The target was a VOC domain-containing protein from Actinomycetes, possibly a single domain of the full protein. Its site combined exposed strands, a short helical stretch and the adjoining loops.

Target sequence: MTQPFEAGVVVRDLEVMERFYGEVLGCVPVHRSRIPQAIAGPAGLGGQLLVVWLEVPSGGRIKLIHPRVSAASVPSAVPLAERCGLAYLTFYVDDIAPLVAVLPAAGGRPLSSPVVVSVRGRRISFWADPEGNGVELVDRRGGGLEAG

Starting minibinder, 76 residues: GKFIDEDGNEKTFAELVDIAYRNPGEPIYVRYEWDDDDDDEFGSDDVDYFVIWADDDGVLFVANWDEDLNRYVVIL

Backbone model:
């Protein structure tokens, strides 16, 4: 039982969302598959899909799931904890500052004020991705060198 | 669209699954021929290749051929 954790995200604009998670957040595309309704339907996924698998640098995978028939848009709540259900995905990054600078141009929207906050000595930042899904960035360089 | 097995016979997905469960460890190689309507929105090719098998514990796997990796990649 060593298979990685994976999250599936249904998207309406695959090109924009692939760029956000791939080129901006550094996830690596590893496979693309057209999945016919004949397979997707019995699996409980609905109709025909185009799926892109992205490896997350800190571990796990994201599947960007693009159905042929566009899905309804249901963005994450603001504040994120106001609605039950899946709220956000967390990405551990080496340096949050350059990402915060470029995310708006890629369609990201900050969900916190100030944009970067410190919690228990770790810097974090909450965003909506281009389609309104919650994203947490955690700067794994908390404090740099041990003891200073 | 439709699945065609290695003998050239059309099979439904349900039939392929039944065959896989009856023959654990024996992969079933098929091509999926997309209808013209299907292909317009997702790609230029009209065929994809899948393999379907069940393991000894009854877990079903479906994999899709990746031309860039030159191997099947499990998708379900």
């Amino acid at each position: 039982m060593t298979q990685p954790f994976e999250a599936g995200v249904v998207v309406r604009d695959l090109e924009v969302m692939e760029r956000f998670y791939g080129e901006v957040l550094g996830c690596v595309p590893v496979h693309r598959s057209r999945i016919p309704q004949a397979i997707a339907g019995p699996a409980g996924l609905g109709g025909q899909l185009l799926v892109v698998w992205l490896e997350v640098p800190s571990g796990g995978r994201i599947k960007l799931i693009h159905p042929r028939v566009s899905a309804a848009s249901v963005p994450s709540a603001v504040p994120l904890a106001e609605r039950c259900g899946l709220a956000y995905l967390t990405f551990y990054v080496d340096d949050i500052a350059p990402l915060v600078a470029v995310l708006p141009a890629a369609g990201g929207r900050p969900l916190s004020s100030p944009v970067v906050v410190s919690v228990r000595g770790r810097r974090i930042s909450f965003w909506a991705d281009p389609e309104g899904n919650g994203v947490e960035l955690v700067d794994r360089r908390g404090g740099g060198l041990e003891a200073g | 669209g439709k699945f065609i097995d290695e003998d050239g016979n059309e099979k439904t997905f349900a039939e392929l699954v039944d065959i896989a469960y009856r023959n654990p460890g024996e992969p079933i190689y098929v091509r999926y021929e997309w209808d013209d309507d299907d292909d317009d929105e997702f790609g230029s090719d009209d065929v994809d290749y899948f393999v379907i098998w069940a393991d000894d514990d009854g877990v079903l796997f479906v994999a899709n051929w990746d031309e860039d990796l030159n191997r099947y990649v499990v998708i379900l």

No binder described here was made or assayed; the structures and binding effects are all predictions.

The binder began with Phe3, Phe13 and Phe50 against the target's helical Ile39, and Tyr32 and Trp34 against its Pro36. Binder aspartates paired with target Arg34 and Arg68, while the binder's fourth and fifth strands covered target His31, Ser33, Ile35 and Trp53.

With tyrosine in place of Phe42, glutamine in place of Asp45 and isoleucine in place of Asp66, the first candidate ended up binding worse in the prediction. Phe42, in the binder's second helix, had touched target Arg34, Gln48, Leu50 and Arg68; tyrosine kept only Leu50. Gln45, in a loop, gained a backbone hydrogen bond to target Arg34, but Ile66, on the fourth strand, could not hydrogen-bond to target His31, and binder Asn64 lost that histidine too.

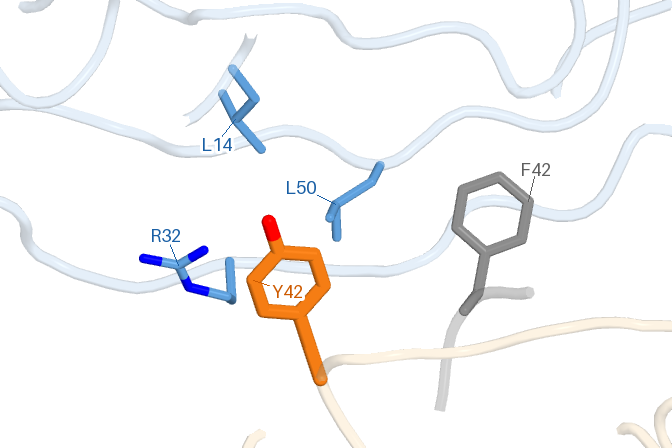
Tyrosine (orange) in place of Phe42 (gray, old binder superposed on the new pose), with target Leu14, Arg32 and Leu50 (blue). Each close-up shows one of several predicted models, with close polar atoms joined by dashes; a bond that most other predictions lack is treated as absent in the text.

Serine in place of Asp66, alanine in place of Val73 and valine in place of Ile75 likely disfavored complex formation. Ser66 only grazed target His31, which binder Asn64 again released. On the fifth strand, Ala73 still touched that histidine, while Val75 kept target Trp53 but lost Ile35. The smaller side chains probably covered this surface less well.

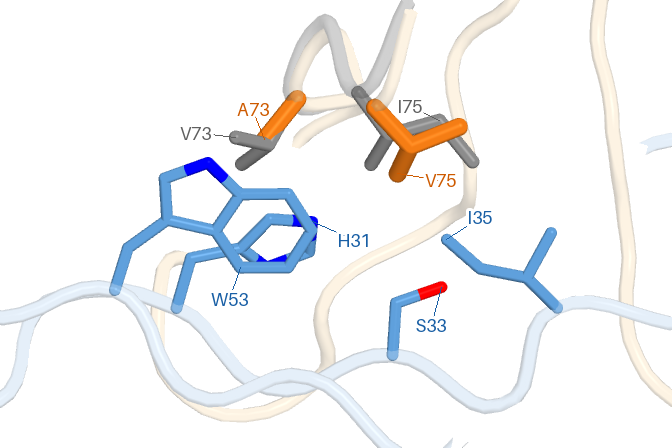
Valine in place of Ile75 and alanine in place of Val73, with target His31, Ser33, Ile35 and Trp53.

A lone fifth-strand mutation, isoleucine in place of Val73, left predicted binding about as it was. Both branched side chains rested on target His31, so the extra carbon apparently added little. The start remained the running best.

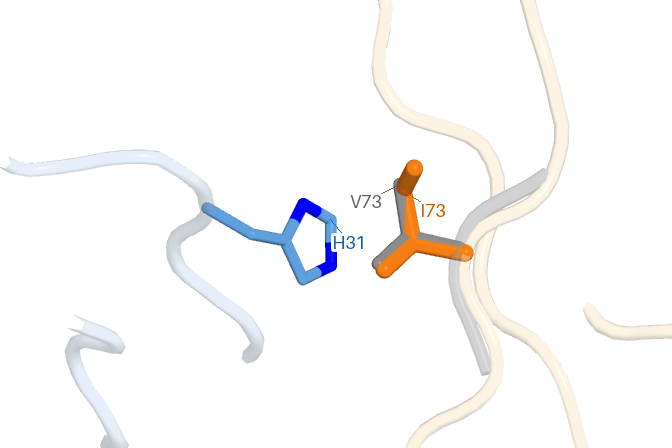
Isoleucine in place of Val73, beside target His31.

With tryptophan in place of Asp37, leucine in place of Phe42 and asparagine in place of Phe50, modelled binding ended up far worse. In the second helix, Trp37 found no steady partner and Leu42 retained only target Arg34. On the third strand, Asn50 lost target Pro36 and scarcely reached Ile39. Removing aromatic rings from both patches plausibly cost much of the packing.

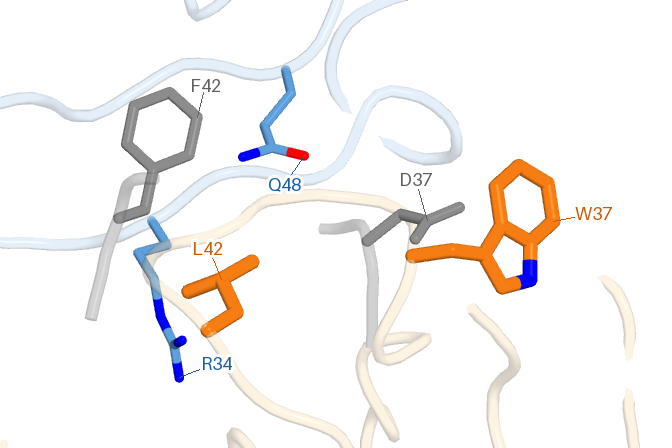
Leucine in place of Phe42 and tryptophan in place of Asp37, old binder superposed, with target Arg34 and Gln48.

Tyrosine in place of both Phe3 and Leu69, with glutamine in place of Val73, likely disfavored the complex strongly. Phe3, on the first strand, had lain against target Ala38 and Ile39, the loop residue Leu69 near target Val30, and Val73 on target His31. This candidate could not be placed reliably, leaving no new contacts to interpret.

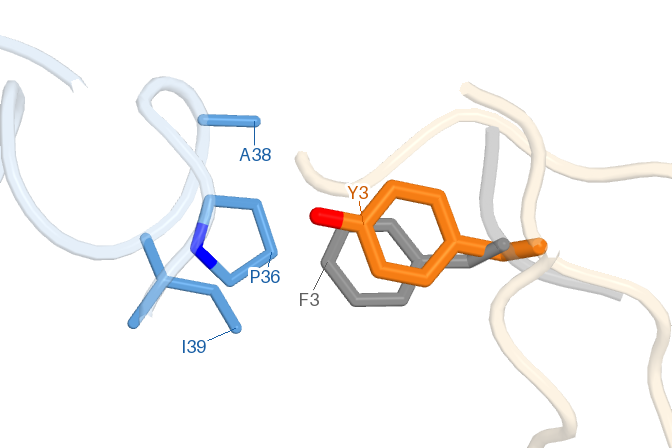
Tyrosine in place of Phe3, with target Pro36, Ala38 and Ile39.

A mutation in the first helix, tyrosine in place of Phe13, strengthened predicted binding. Either ring lay against target Ala38, Ile39 and Pro42, so the contacts did not explain what the hydroxyl added. This candidate became the running best.

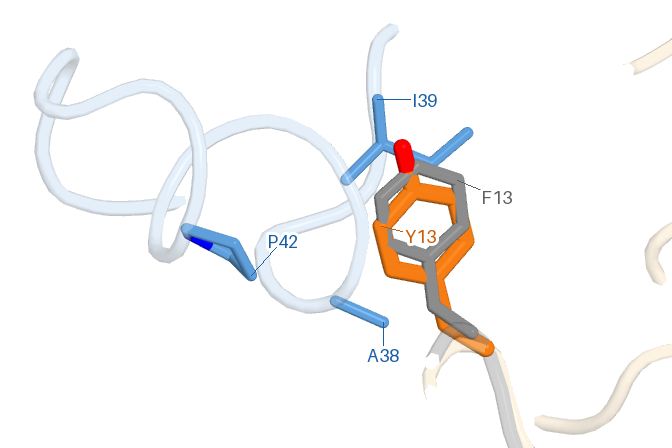
Tyrosine in place of Phe13, against target Ala38, Ile39 and Pro42.

With aspartate in place of Phe3, leucine in place of Asp45 and glutamate in place of Asp48, the binder was predicted to bind far worse. Asp45 had made a backbone hydrogen bond to target Arg34, and Asp48, on the third strand, a salt bridge. No trustworthy pose emerged, though a charge would be expected to suit target Ala38 and Ile39 poorly.

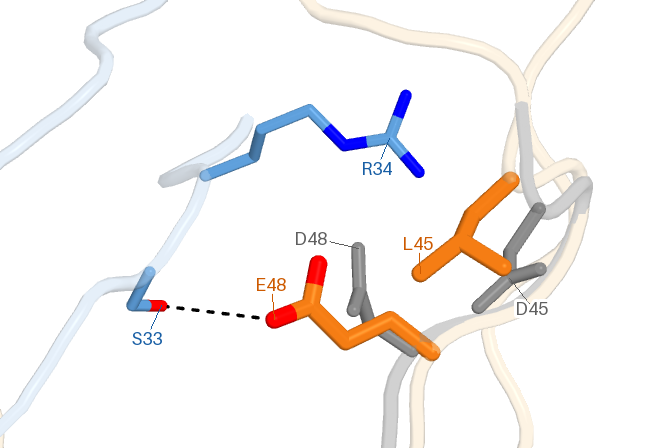
Glutamate in place of Asp48 and leucine in place of Asp45, with target Ser33 and Arg34.

Glutamate in place of Asp48, alone, likely disfavored complex formation. The salt bridge to target Arg34 survived, but binder Asn64 lost target His31. The longer acid may have shifted how the strands met.

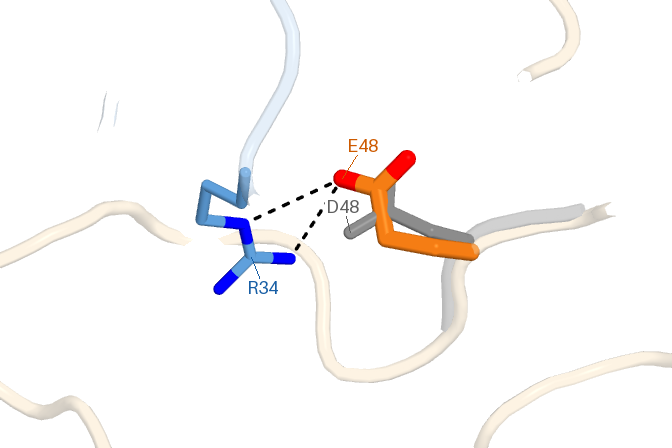
Glutamate in place of Asp48, beside target Arg34.

In the second helix, alanine in place of Asp39 left computed binding essentially unchanged and was not kept. The aspartate's initial salt bridge to target Arg34 was already absent from the running best, and alanine merely brushed that arginine.

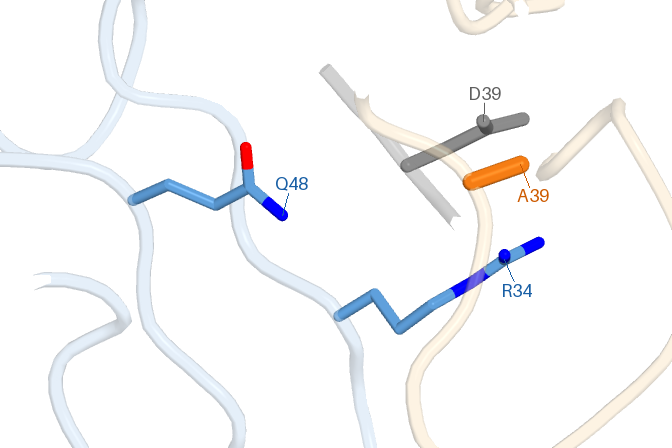
Alanine in place of Asp39, with target Arg34 and Gln48.

With phenylalanine in place of Tyr13, tyrosine in place of Asp39 and histidine in place of Asn64, predicted binding ended up far worse. Phe13 kept the same partners, though it undid the earlier gain, and Tyr39 reached target Gln48. On the fourth strand, His64 still touched target His31 and Ser33 but hydrogen-bonded only to the serine, perhaps because its ring fitted awkwardly.

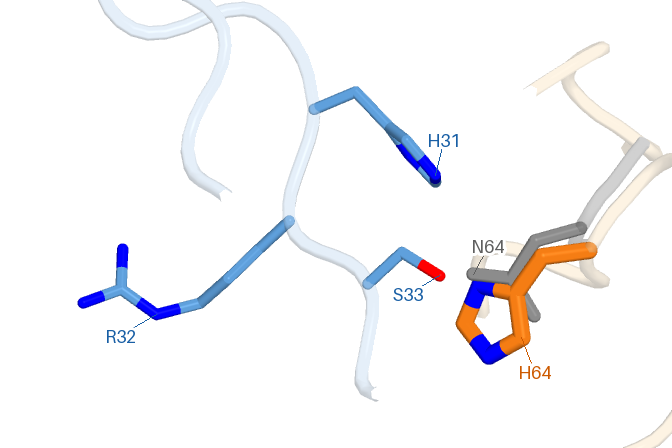
Histidine in place of Asn64, with target His31, Arg32 and Ser33.

Isoleucine in place of Val73, now alongside Tyr13, likely left complex formation unaffected. It again lay on target His31. Binder Phe42 gained a backbone hydrogen bond to target Arg34, while Asn64 stopped packing against the histidine. The running best stood.

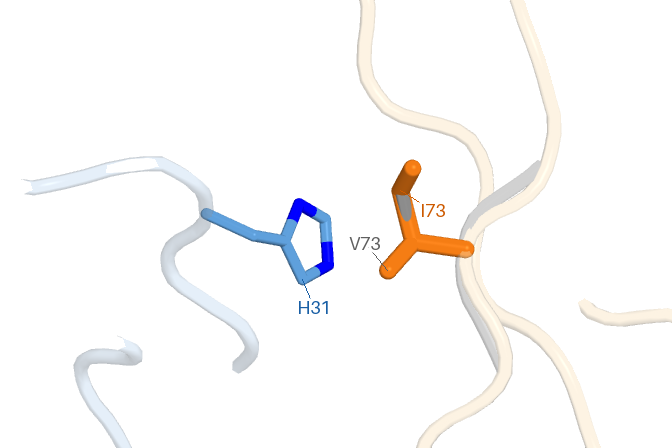
Isoleucine in place of Val73, next to target His31.

Three binder mutations, histidine in place of Tyr32, serine in place of Asp38 and methionine in place of Phe50, weakened modelled binding. His32, on the second strand, kept target Pro36, and Met50 kept Pro36 and Ile39. Ser38, in the second helix, gave up a salt bridge to target Arg68 and a backbone bond to Gln48. The lost charge was a plausible cause, although binder Asn64 also left target His31.

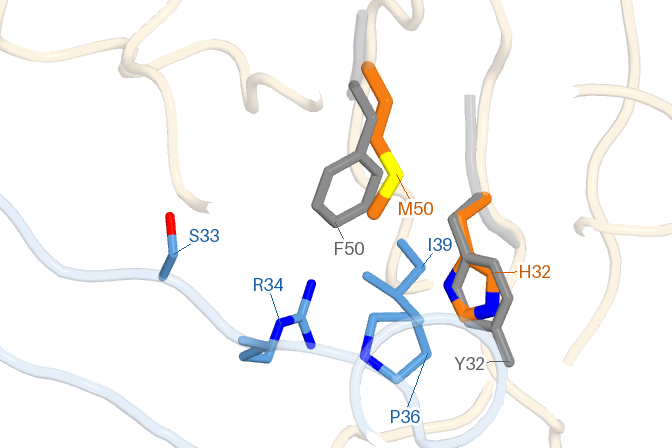
Methionine in place of Phe50 and histidine in place of Tyr32, with target Ser33, Arg34, Pro36 and Ile39.

With serine in place of Asn64, lysine in place of Leu69 and isoleucine in place of Val73, the binder ended up with better predicted binding. Ser64 preserved the hydrogen bonds to target His31 and Ser33 with less bulk, and Lys69 settled against target Val30, which leucine had only skimmed. Ile73, still on target His31, had been neutral alone, suggesting the gain involved the other mutations. All three entered the running best.

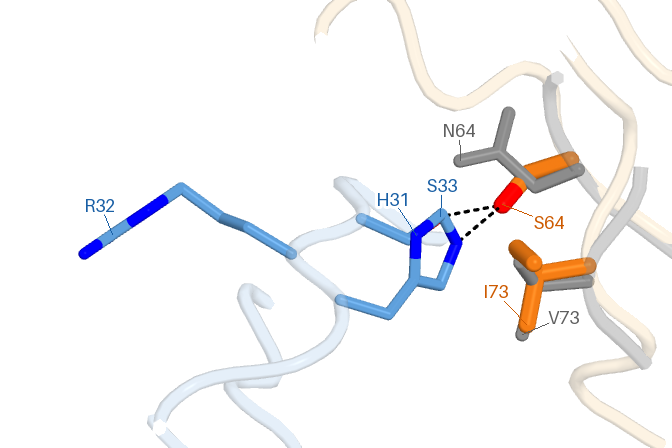
Serine in place of Asn64 and isoleucine in place of Val73, with target His31, Arg32 and Ser33.

Alanine in place of both Lys69 and Ile75, with phenylalanine in place of Leu76, likely disfavored the complex. At the fifth strand's end, Phe76 extended from target Ala43 to Ile35, Ile39 and Leu45. However, Ala69 lost target Val30 and Ala75 lost Ile35, keeping Trp53. The broader ring apparently could not compensate.

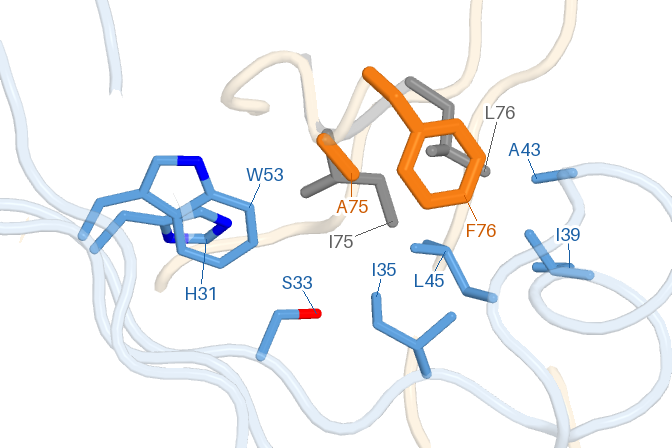
Phenylalanine in place of Leu76 and alanine in place of Ile75, with target Ile35, Ile39, Ala43, Leu45 and Trp53.

A single fifth-strand mutation, arginine in place of Ile75, greatly weakened predicted binding. Packing against target Ile35 and Trp53 gave way to a backbone hydrogen bond with the tryptophan. Binder Asp66, Lys69 and Leu76 also lost contacts, despite gains at Trp34 and Asp48. A long, charged side chain probably fitted this hydrophobic patch badly.

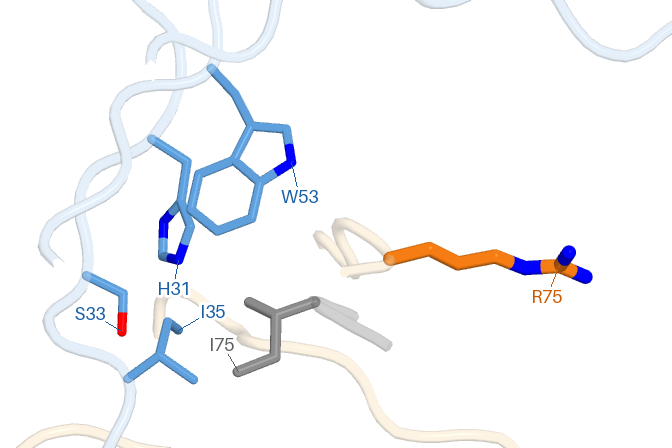
Arginine in place of Ile75, with target His31, Ser33, Ile35 and Trp53.

With alanine in place of Asp39, phenylalanine in place of Glu41 and glycine in place of Ser44, computed binding came out better. None of the old residues had a steady partner in the running best. Phe41, in the second helix, now lay against target His66 and Arg68, whose flat groups suit an aromatic ring, while Ala39 and the loop's Gly44 grazed target Arg34. Some packing on the target helix was lost. The ring was a plausible but unisolated contributor, and all three mutations were carried forward.

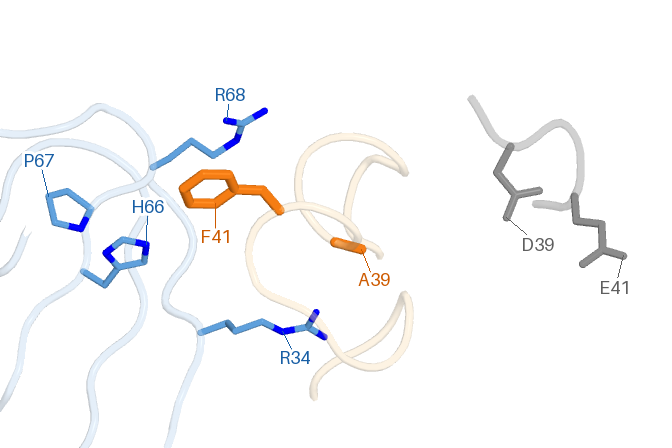
Phenylalanine in place of Glu41 and alanine in place of Asp39, old binder superposed, with target Arg34, His66, Pro67 and Arg68.

Tyrosine in place of Phe41 likely made little difference to complex formation. It kept both partners and added a hydrogen bond to target His66, which may only have replaced one to water. Phenylalanine stayed.

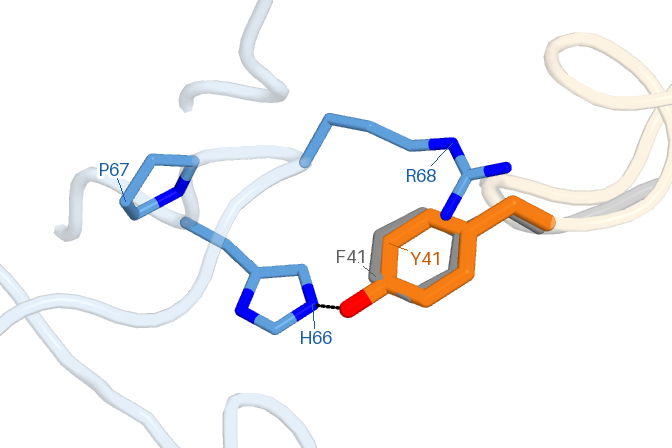
Tyrosine in place of Phe41, with target His66, Pro67 and Arg68.

Another set of binder mutations, alanine in place of Gly43, glycine in place of Asp45 and tryptophan in place of Ile73, left predicted binding about level. Trp73 spread from target His31 onto Val30, Trp53 and Arg61. In the loop, Gly45 kept its backbone bond to target Arg34 but Ala43 did not, and binder Lys69 lost a hydrogen bond to the backbone of target Val30. Gains and losses may have cancelled, and the running best stood.

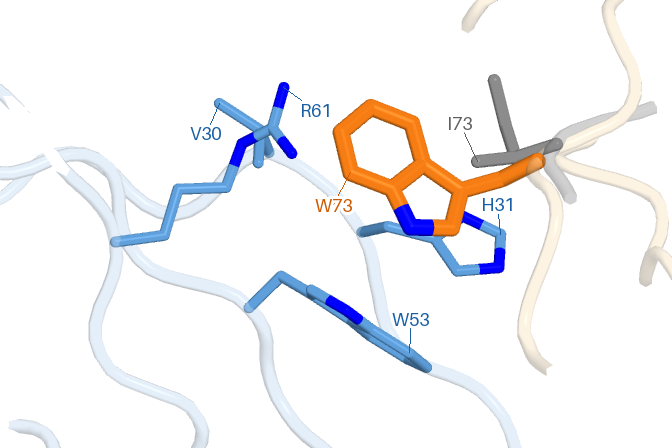
Tryptophan in place of Ile73, with target Val30, His31, Trp53 and Arg61.

The best design overall carried Tyr13, Ala39, Phe41, Gly44, Ser64, Lys69 and Ile73. It was predicted to bind far better than the start, with a confidently modelled interface.

Final sequence: GKFIDEDGNEKTYAELVDIAYRNPGEPIYVRYEWDDDDADFFGGDDVDYFVIWADDDGVLFVASWDEDKNRYIVIL

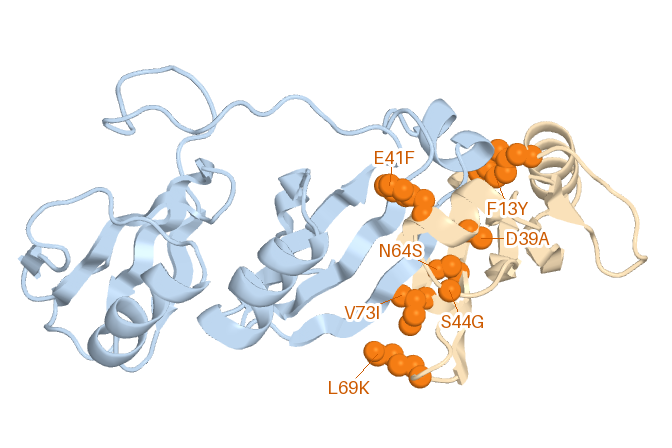
The final complex, with the target pale blue, the binder pale orange and mutated side chains as orange spheres.

The predictions favored aromatic binder residues at positions 3, 13 and 50 around target Ile39, particularly tyrosine at 13, and at 41 and 42 near target Arg68. They favored aspartate at 48 for target Arg34 and isoleucine at 75 for target Ile35 and Trp53. On evidence from combined mutations, they also favored Asp38 opposite target Arg68, compact hydrogen-bonding residues at 64 and 66 for target His31 and Ser33, and lysine at 69 beside target Val30. Binder position 73 tolerated several hydrophobic sizes. The clearest things to avoid were arginine at 75 and a longer acid at 48; candidates that shrank 75 or replaced Phe3, Phe42 or Phe50 also fared worse, and extra contacts alone did not ensure better predicted binding.